Scientist: A leucine on one helix of the target, a Peptidase C51 domain-containing protein from Sphingobacterium, stands out at the site facing our 94-residue minibinder.

The target sequence is: MRNTDLLRRQIYEIAANEIGVRETGGDNKGPEISMYLAYVGLGDGYEWCAAFASWCYGEAGRSMPRNAWSPALFPKARCYTKVQFLKGDVRQADLFAIYSSQLKRIHHAGLVKAVDGPMLVSVEGNSHDCVESRRRPLTTIYAIANWID

The starting binder is: KTKEELKKELEEFLSSPEFAKAHEKFVAIMIDLAENDLELYDETMDKLIKKAEEMEEADDKEFGKMFSEFLKNQRALNSAEPSEEKEVYLKMFQ

Where does that leucine fit in?

Colleague: It is target L86, and it meets V27, M30 and I31 on the binder's second helix. All structures and binding effects here are computed predictions, not experimental measurements. Each design is made from and compared with the reference, the best binder so far.

Scientist: Binder E35, on helix 2, only grazes target V83. Could E35→S strengthen binding?

Colleague: No, predicted binding falls sharply. The binder no longer has a reliable placement on the target, which so faint a contact doesn't explain.

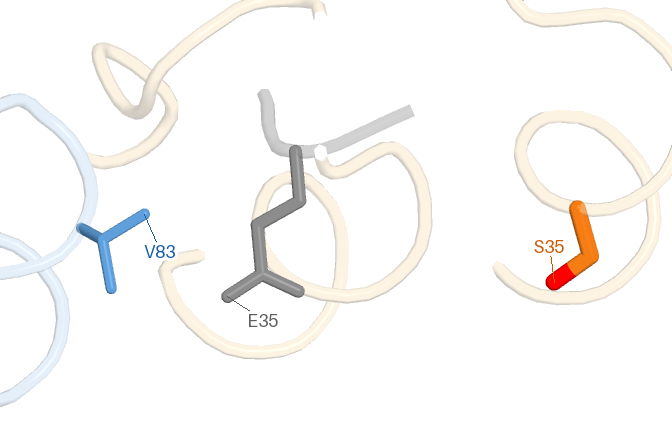
E35→S near target V83, overlaid on the reference pose, with the old side chain gray, the new one orange and target residues blue. These views use one predicted model apiece and draw its polar contacts as dashes; some don't hold up in repeat predictions, and the text doesn't count them.

Scientist: Binder S15 on helix 1 brushes target R135, and Y41 on helix 3 rests against target K82. What does S15→G + Y41→E do?

Colleague: Modelled binding becomes much weaker, with no dependable arrangement of the pair. Glycine may destabilize the helix, and glutamate lacks a ring to lay against the lysine, but the effects can't be separated.

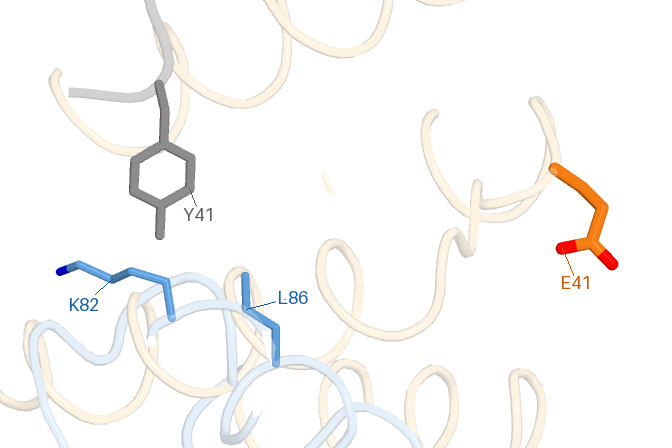
Y41→E overlaid on the reference pose, with target K82 and L86.

Scientist: Take E35→Q + Y41→F, at the positions beside target V83 and K82. Tighter, looser or the same?

Colleague: Far looser in the prediction, and the docking is uncertain. Both swaps are conservative, so the glutamate's charge or the tyrosine's hydroxyl may matter, though neither is isolated.

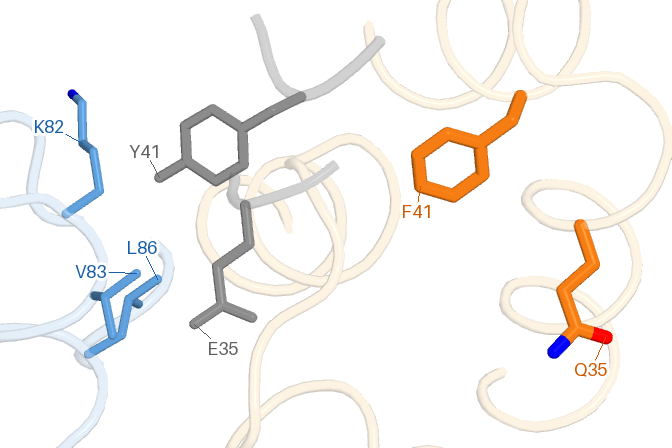
E35→Q + Y41→F overlaid on the reference pose, with target K82, V83 and L86.

Scientist: Binder M30 lies against target L86. Could M30→Q improve the hold?

Colleague: No, it is expected to weaken it greatly, and no clear binding mode emerges. Glutamine is about as long as methionine, but its amide probably makes a poor partner for a leucine.

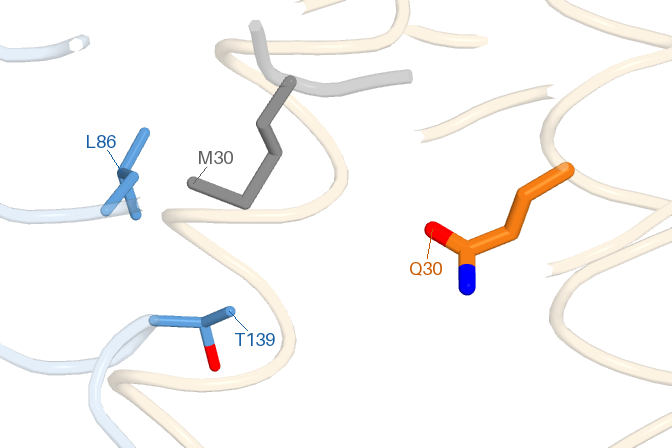
M30→Q overlaid on the reference pose, with target L86 and T139.

Scientist: On helix 2, binder F19 covers target P118, while I31 touches target V83, L86 and K87. What follows from F19→L + I31→W?

Colleague: Much weaker predicted binding, without a trustworthy complex. Leucine may cover the proline less well, or tryptophan may crowd the target helix.

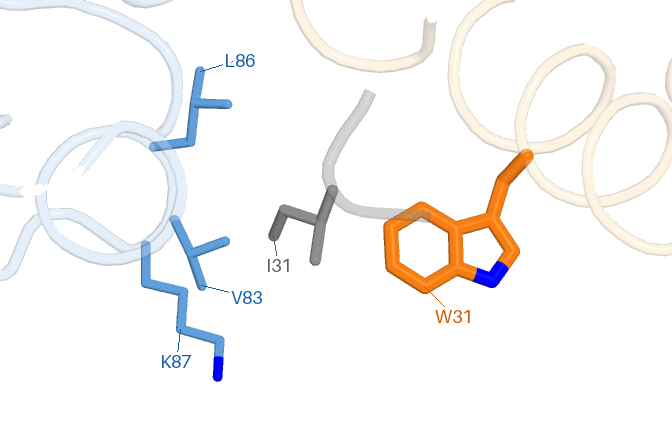
I31→W overlaid on the reference pose, with target V83, L86 and K87.

Scientist: What's the verdict on S15→N + I31→V, replacing the serine near target R135 and that same isoleucine?

Colleague: Far looser, as computed, with no contacts I can rely on. Valine is one carbon smaller and might underfill the space by target V83, L86 and K87, but this pair alone can't assign the cause.

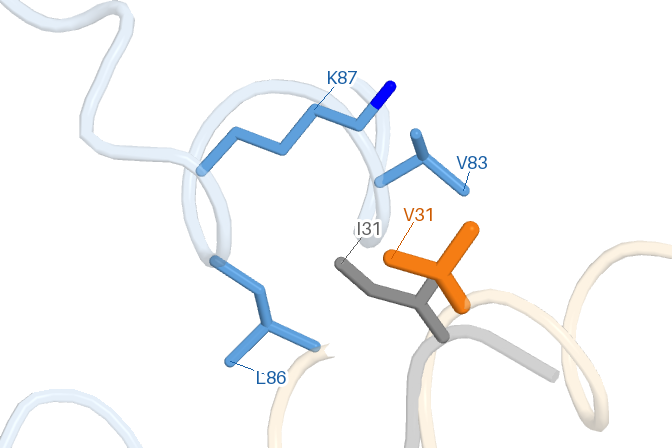
I31→V with target V83, L86 and K87.

Scientist: Binder M30 meets target L86, and K50 on helix 3 leans on target S101. Could M30→L + K50→L boost binding?

Colleague: No, the prediction is a large loss, and the binder's position is unresolved. A branched leucine may lack methionine's reach at 30, or suit the polar target loop poorly at 50.

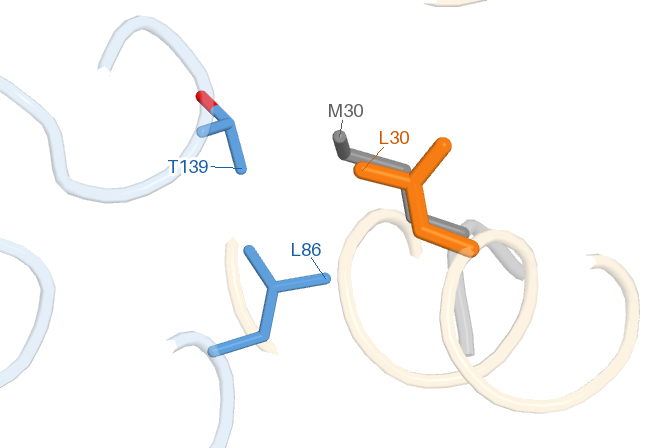
M30→L with target L86 and T139.

Scientist: Binder S15 hardly reaches target R135, and M45 on helix 3 just skims target T139. What is the effect of S15→N + M45→Q?

Colleague: Predicted binding becomes stronger, so both swaps enter the reference. N15 hydrogen-bonds to target R135, and Q45 to the backbone of target T139 and I141. Binder E35 and L38 settle against target V83 and K82 respectively, while K50 leaves target S101. The amides plausibly turn glancing contacts into specific ones, though neither earns sole credit. Since N15 is tolerated here, I31→V looks the likelier cause of the earlier loss.

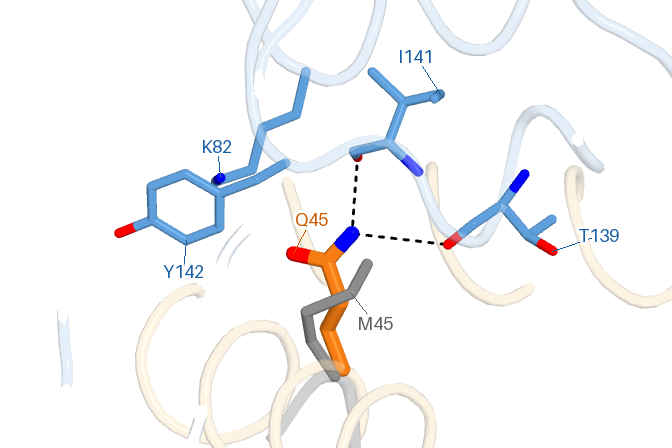
M45→Q with target K82, T139, I141 and Y142.

Scientist: Binder A34, on helix 2, is barely within reach of target K82 and V83. Is A34→L tighter, looser or the same?

Colleague: Tighter by prediction, and L34 joins the reference. It presses against target K82, probably because the longer side chain reaches the lysine's hydrocarbon stem. Binder L14 gains contact with target M119 and P137, and K50 returns to target S101. In exchange, binder I31, E35 and L38 lose their packing against target L86, V83 and K82, respectively.

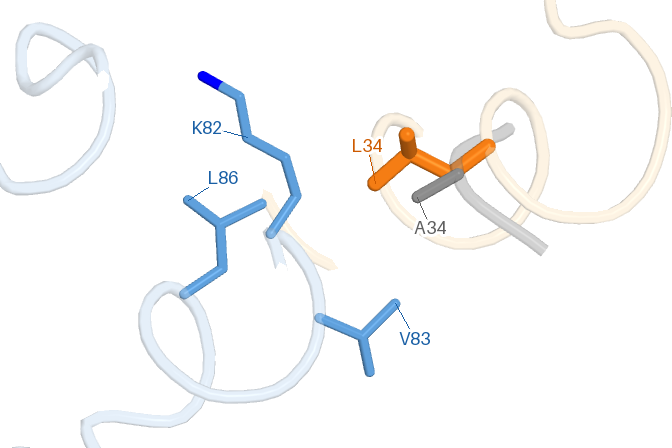
A34→L with target K82, V83 and L86.

Scientist: Binder F19 sits on target P118. Could F19→Y increase affinity?

Colleague: No, computed affinity drops steeply. Y19 still covers the proline, and binder H23, F26 and I49 pick up target L138, L86 and Y142, respectively, but M30 loses a contact with target T139. The hydroxyl may shift how this particular binder sits, though the contacts don't explain so large a drop.

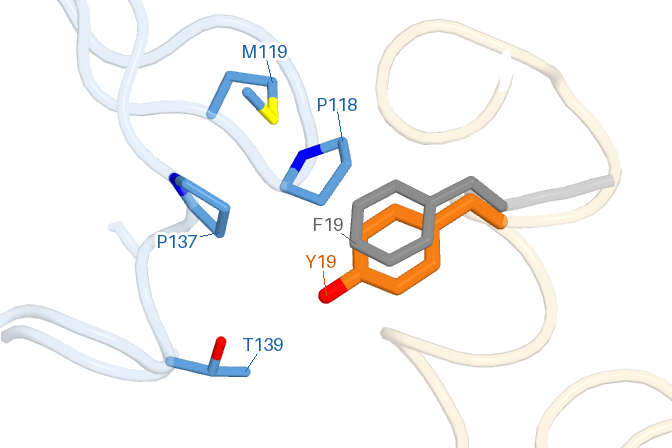
F19→Y with target P118, M119, P137 and T139.

Scientist: Binder F26 on helix 2 rests on target T139. E53 on helix 3 lies against target S101, hydrogen-bonding to its side chain and backbone. What happens with F26→S + E53→M?

Colleague: Binding is predicted to become much weaker. Neither new residue keeps a stable contact. Binder Q45 engages target T139, T140 and I141, but L14 loses target P137, and M30 loses target L86 and T139. Removing an aromatic ring and a hydrogen-bonding carboxylate together probably costs two supports.

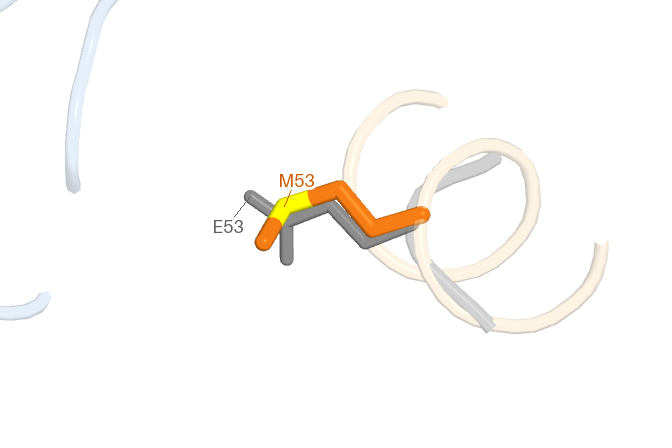
E53→M with the old binder overlaid on the new pose and no target residue near enough to draw.

Scientist: Binder V27 touches target L86, and E53 has those bonds to target S101. Your verdict on V27→L + E53→Q?

Colleague: Much looser as modelled, with no convincing placement. Leucine may be too bulky there, or glutamine may accept the serine's hydrogen bonds less well than glutamate.

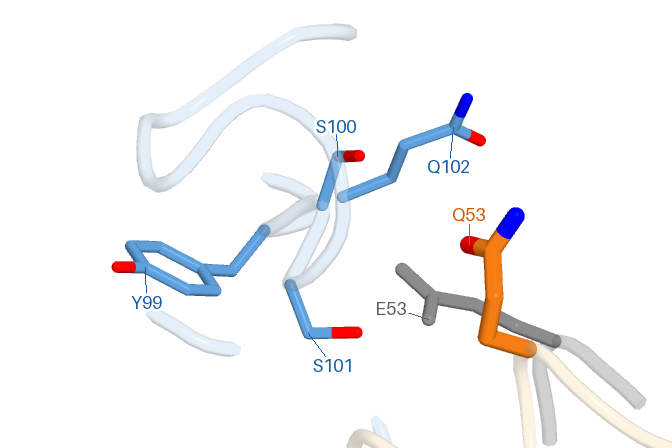
E53→Q with target Y99, S100, S101 and Q102.

Scientist: Binder V27 and M30 share target L86, and M30 also reaches target T139. Could V27→W + M30→L tighten the grip?

Colleague: No, the expected grip is far weaker, and the complex is poorly defined. Tryptophan could overfill the space, though M30→L also appears in an earlier large loss, so either may contribute.

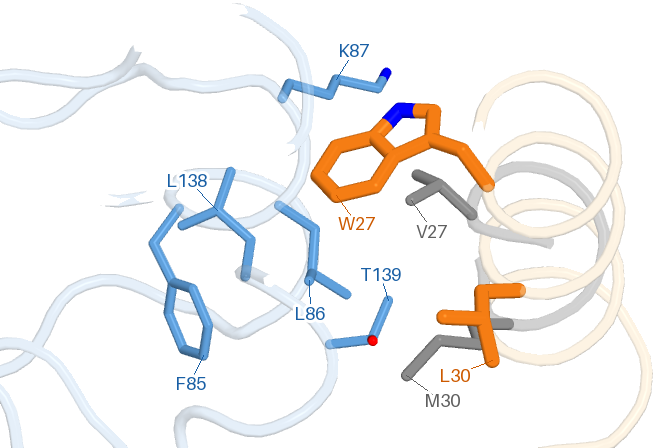
V27→W + M30→L with target F85, L86, K87, L138 and T139.

Scientist: Binder I31 now contacts target V83 and K87, while E56 on helix 3 grazes target H128. How does I31→E + E56→L affect binding?

Colleague: It becomes weaker in the prediction. E31 keeps target V83 and forms a salt bridge with K87, while L56 finds no lasting partner. Binder F19, A20 and H23 gain contacts with target P137, P118 and the L86 backbone, respectively, but M30 loses target T139 and L34 loses target K82. The new interactions apparently don't repay the lost packing.

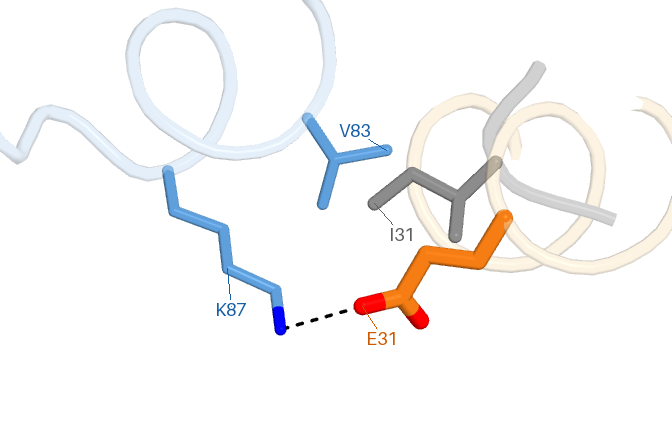
I31→E with target V83 and K87.

Scientist: In the current reference, binder Q45 only brushes target T139. Tighter, looser or the same for Q45→F?

Colleague: Far looser, the prediction says, with no reliable geometry to inspect. Perhaps this binder, as it sits, can't accommodate a rigid ring there.

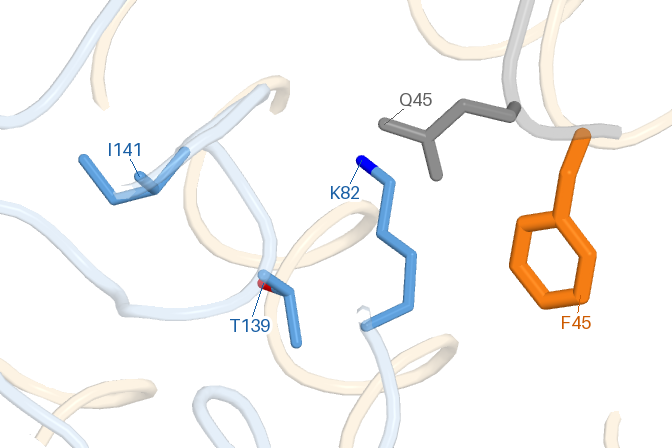
Q45→F overlaid on the reference pose, with target K82, T139 and I141.

Scientist: Binder N15 hydrogen-bonds to target R135, and F19 covers target P118. Could N15→W + F19→M boost binding?

Colleague: No, modelled binding is greatly reduced. W15 lies against target D116 and R135 without the hydrogen bond, and M19 makes no consistent contact. Binder L14 loses target P137, and M30 comes off target L86 and T139. The missing bond or the missing ring over the proline could be responsible.

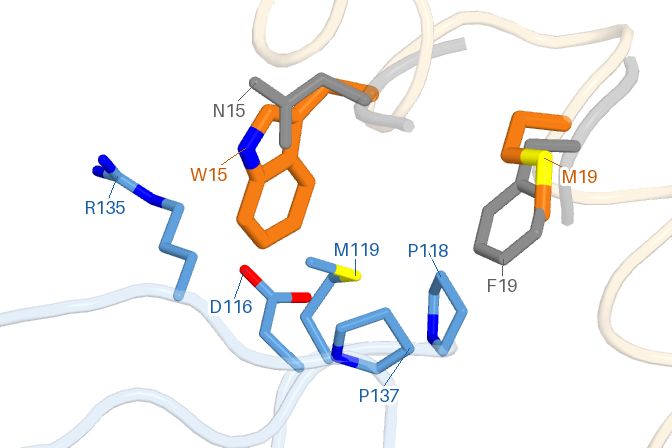
N15→W + F19→M with target D116, P118, M119, R135 and P137.

Scientist: Back to binder V27, against target L86. What does V27→I do?

Colleague: Predicted binding becomes weaker. I27 touches the same leucine, so the contacts offer no explanation. Every design with a larger residue here loses ground, which suggests limited room.

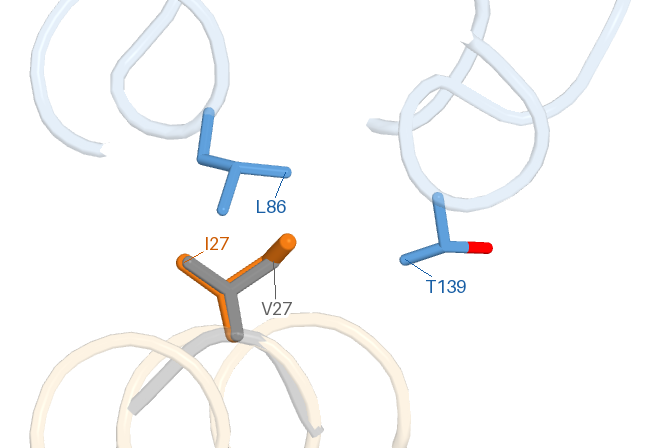
V27→I with target L86 and T139.

Scientist: With binder F19 on target P118 and Q45 skimming target T139, what's the verdict on F19→Y + Q45→F?

Colleague: Far tighter by prediction, and it becomes the reference. Y19 stays on the proline, while F45 nestles among target Y99, T140, I141 and Y142. Binder D46 now touches and hydrogen-bonds to target Y99, L34 adds target V83, and K50 leaves target S101. Each swap alone is a large predicted loss, so the gain belongs to the pair. Possibly Y19 shifts the binder enough for F45 to enter that partly aromatic patch.

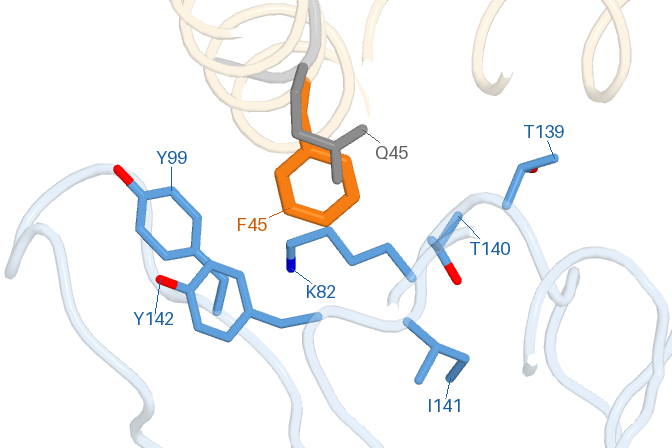
Q45→F with target K82, Y99, T139, T140, I141 and Y142.

Scientist: Which design is best overall?

Colleague: That one, carrying S15→N + F19→Y + A34→L + M45→F relative to the start. It is predicted to bind far better than the starting binder, and its interface is modelled with confidence.

Its sequence is: KTKEELKKELEEFLNSPEYAKAHEKFVAIMIDLLENDLELYDETFDKLIKKAEEMEEADDKEFGKMFSEFLKNQRALNSAEPSEEKEVYLKMFQ

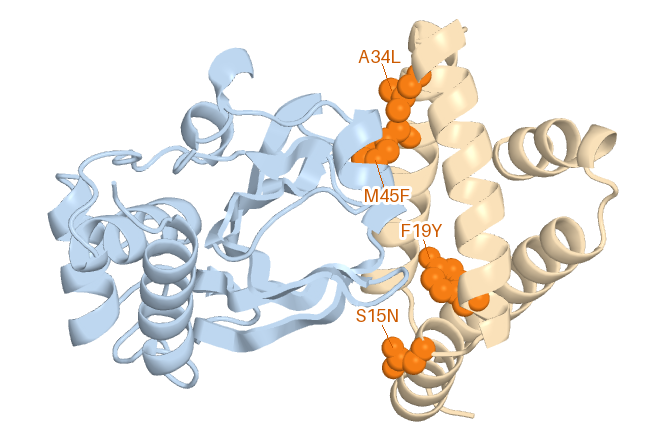
The whole final complex, with the target pale blue, the binder pale orange and side chains that differ from the start as orange spheres.

Scientist: So what does this target want from a binder?

Colleague: The predictions favor closely sized hydrophobic side chains along the target helix bearing K82, V83, L86 and K87. Binder V27, M30, I31 and L34 supply them, with Y41 alongside and F26 on target T139. They also favor an aromatic ring over target P118 and another against target Y99 and Y142, with binder Y19 and F45 introduced together.

Around that core, the favored side chains are polar: binder N15 for target R135, E53 for target S101, and D46 for target Y99 and a salt bridge with target K104.

The predictions argue against enlarging binder V27, putting glutamine at 30 or serine at 35, and taking Y19 or F45 alone. Replacing binder F26, I31, Y41 or E53 also looks risky, though that evidence comes only from paired swaps.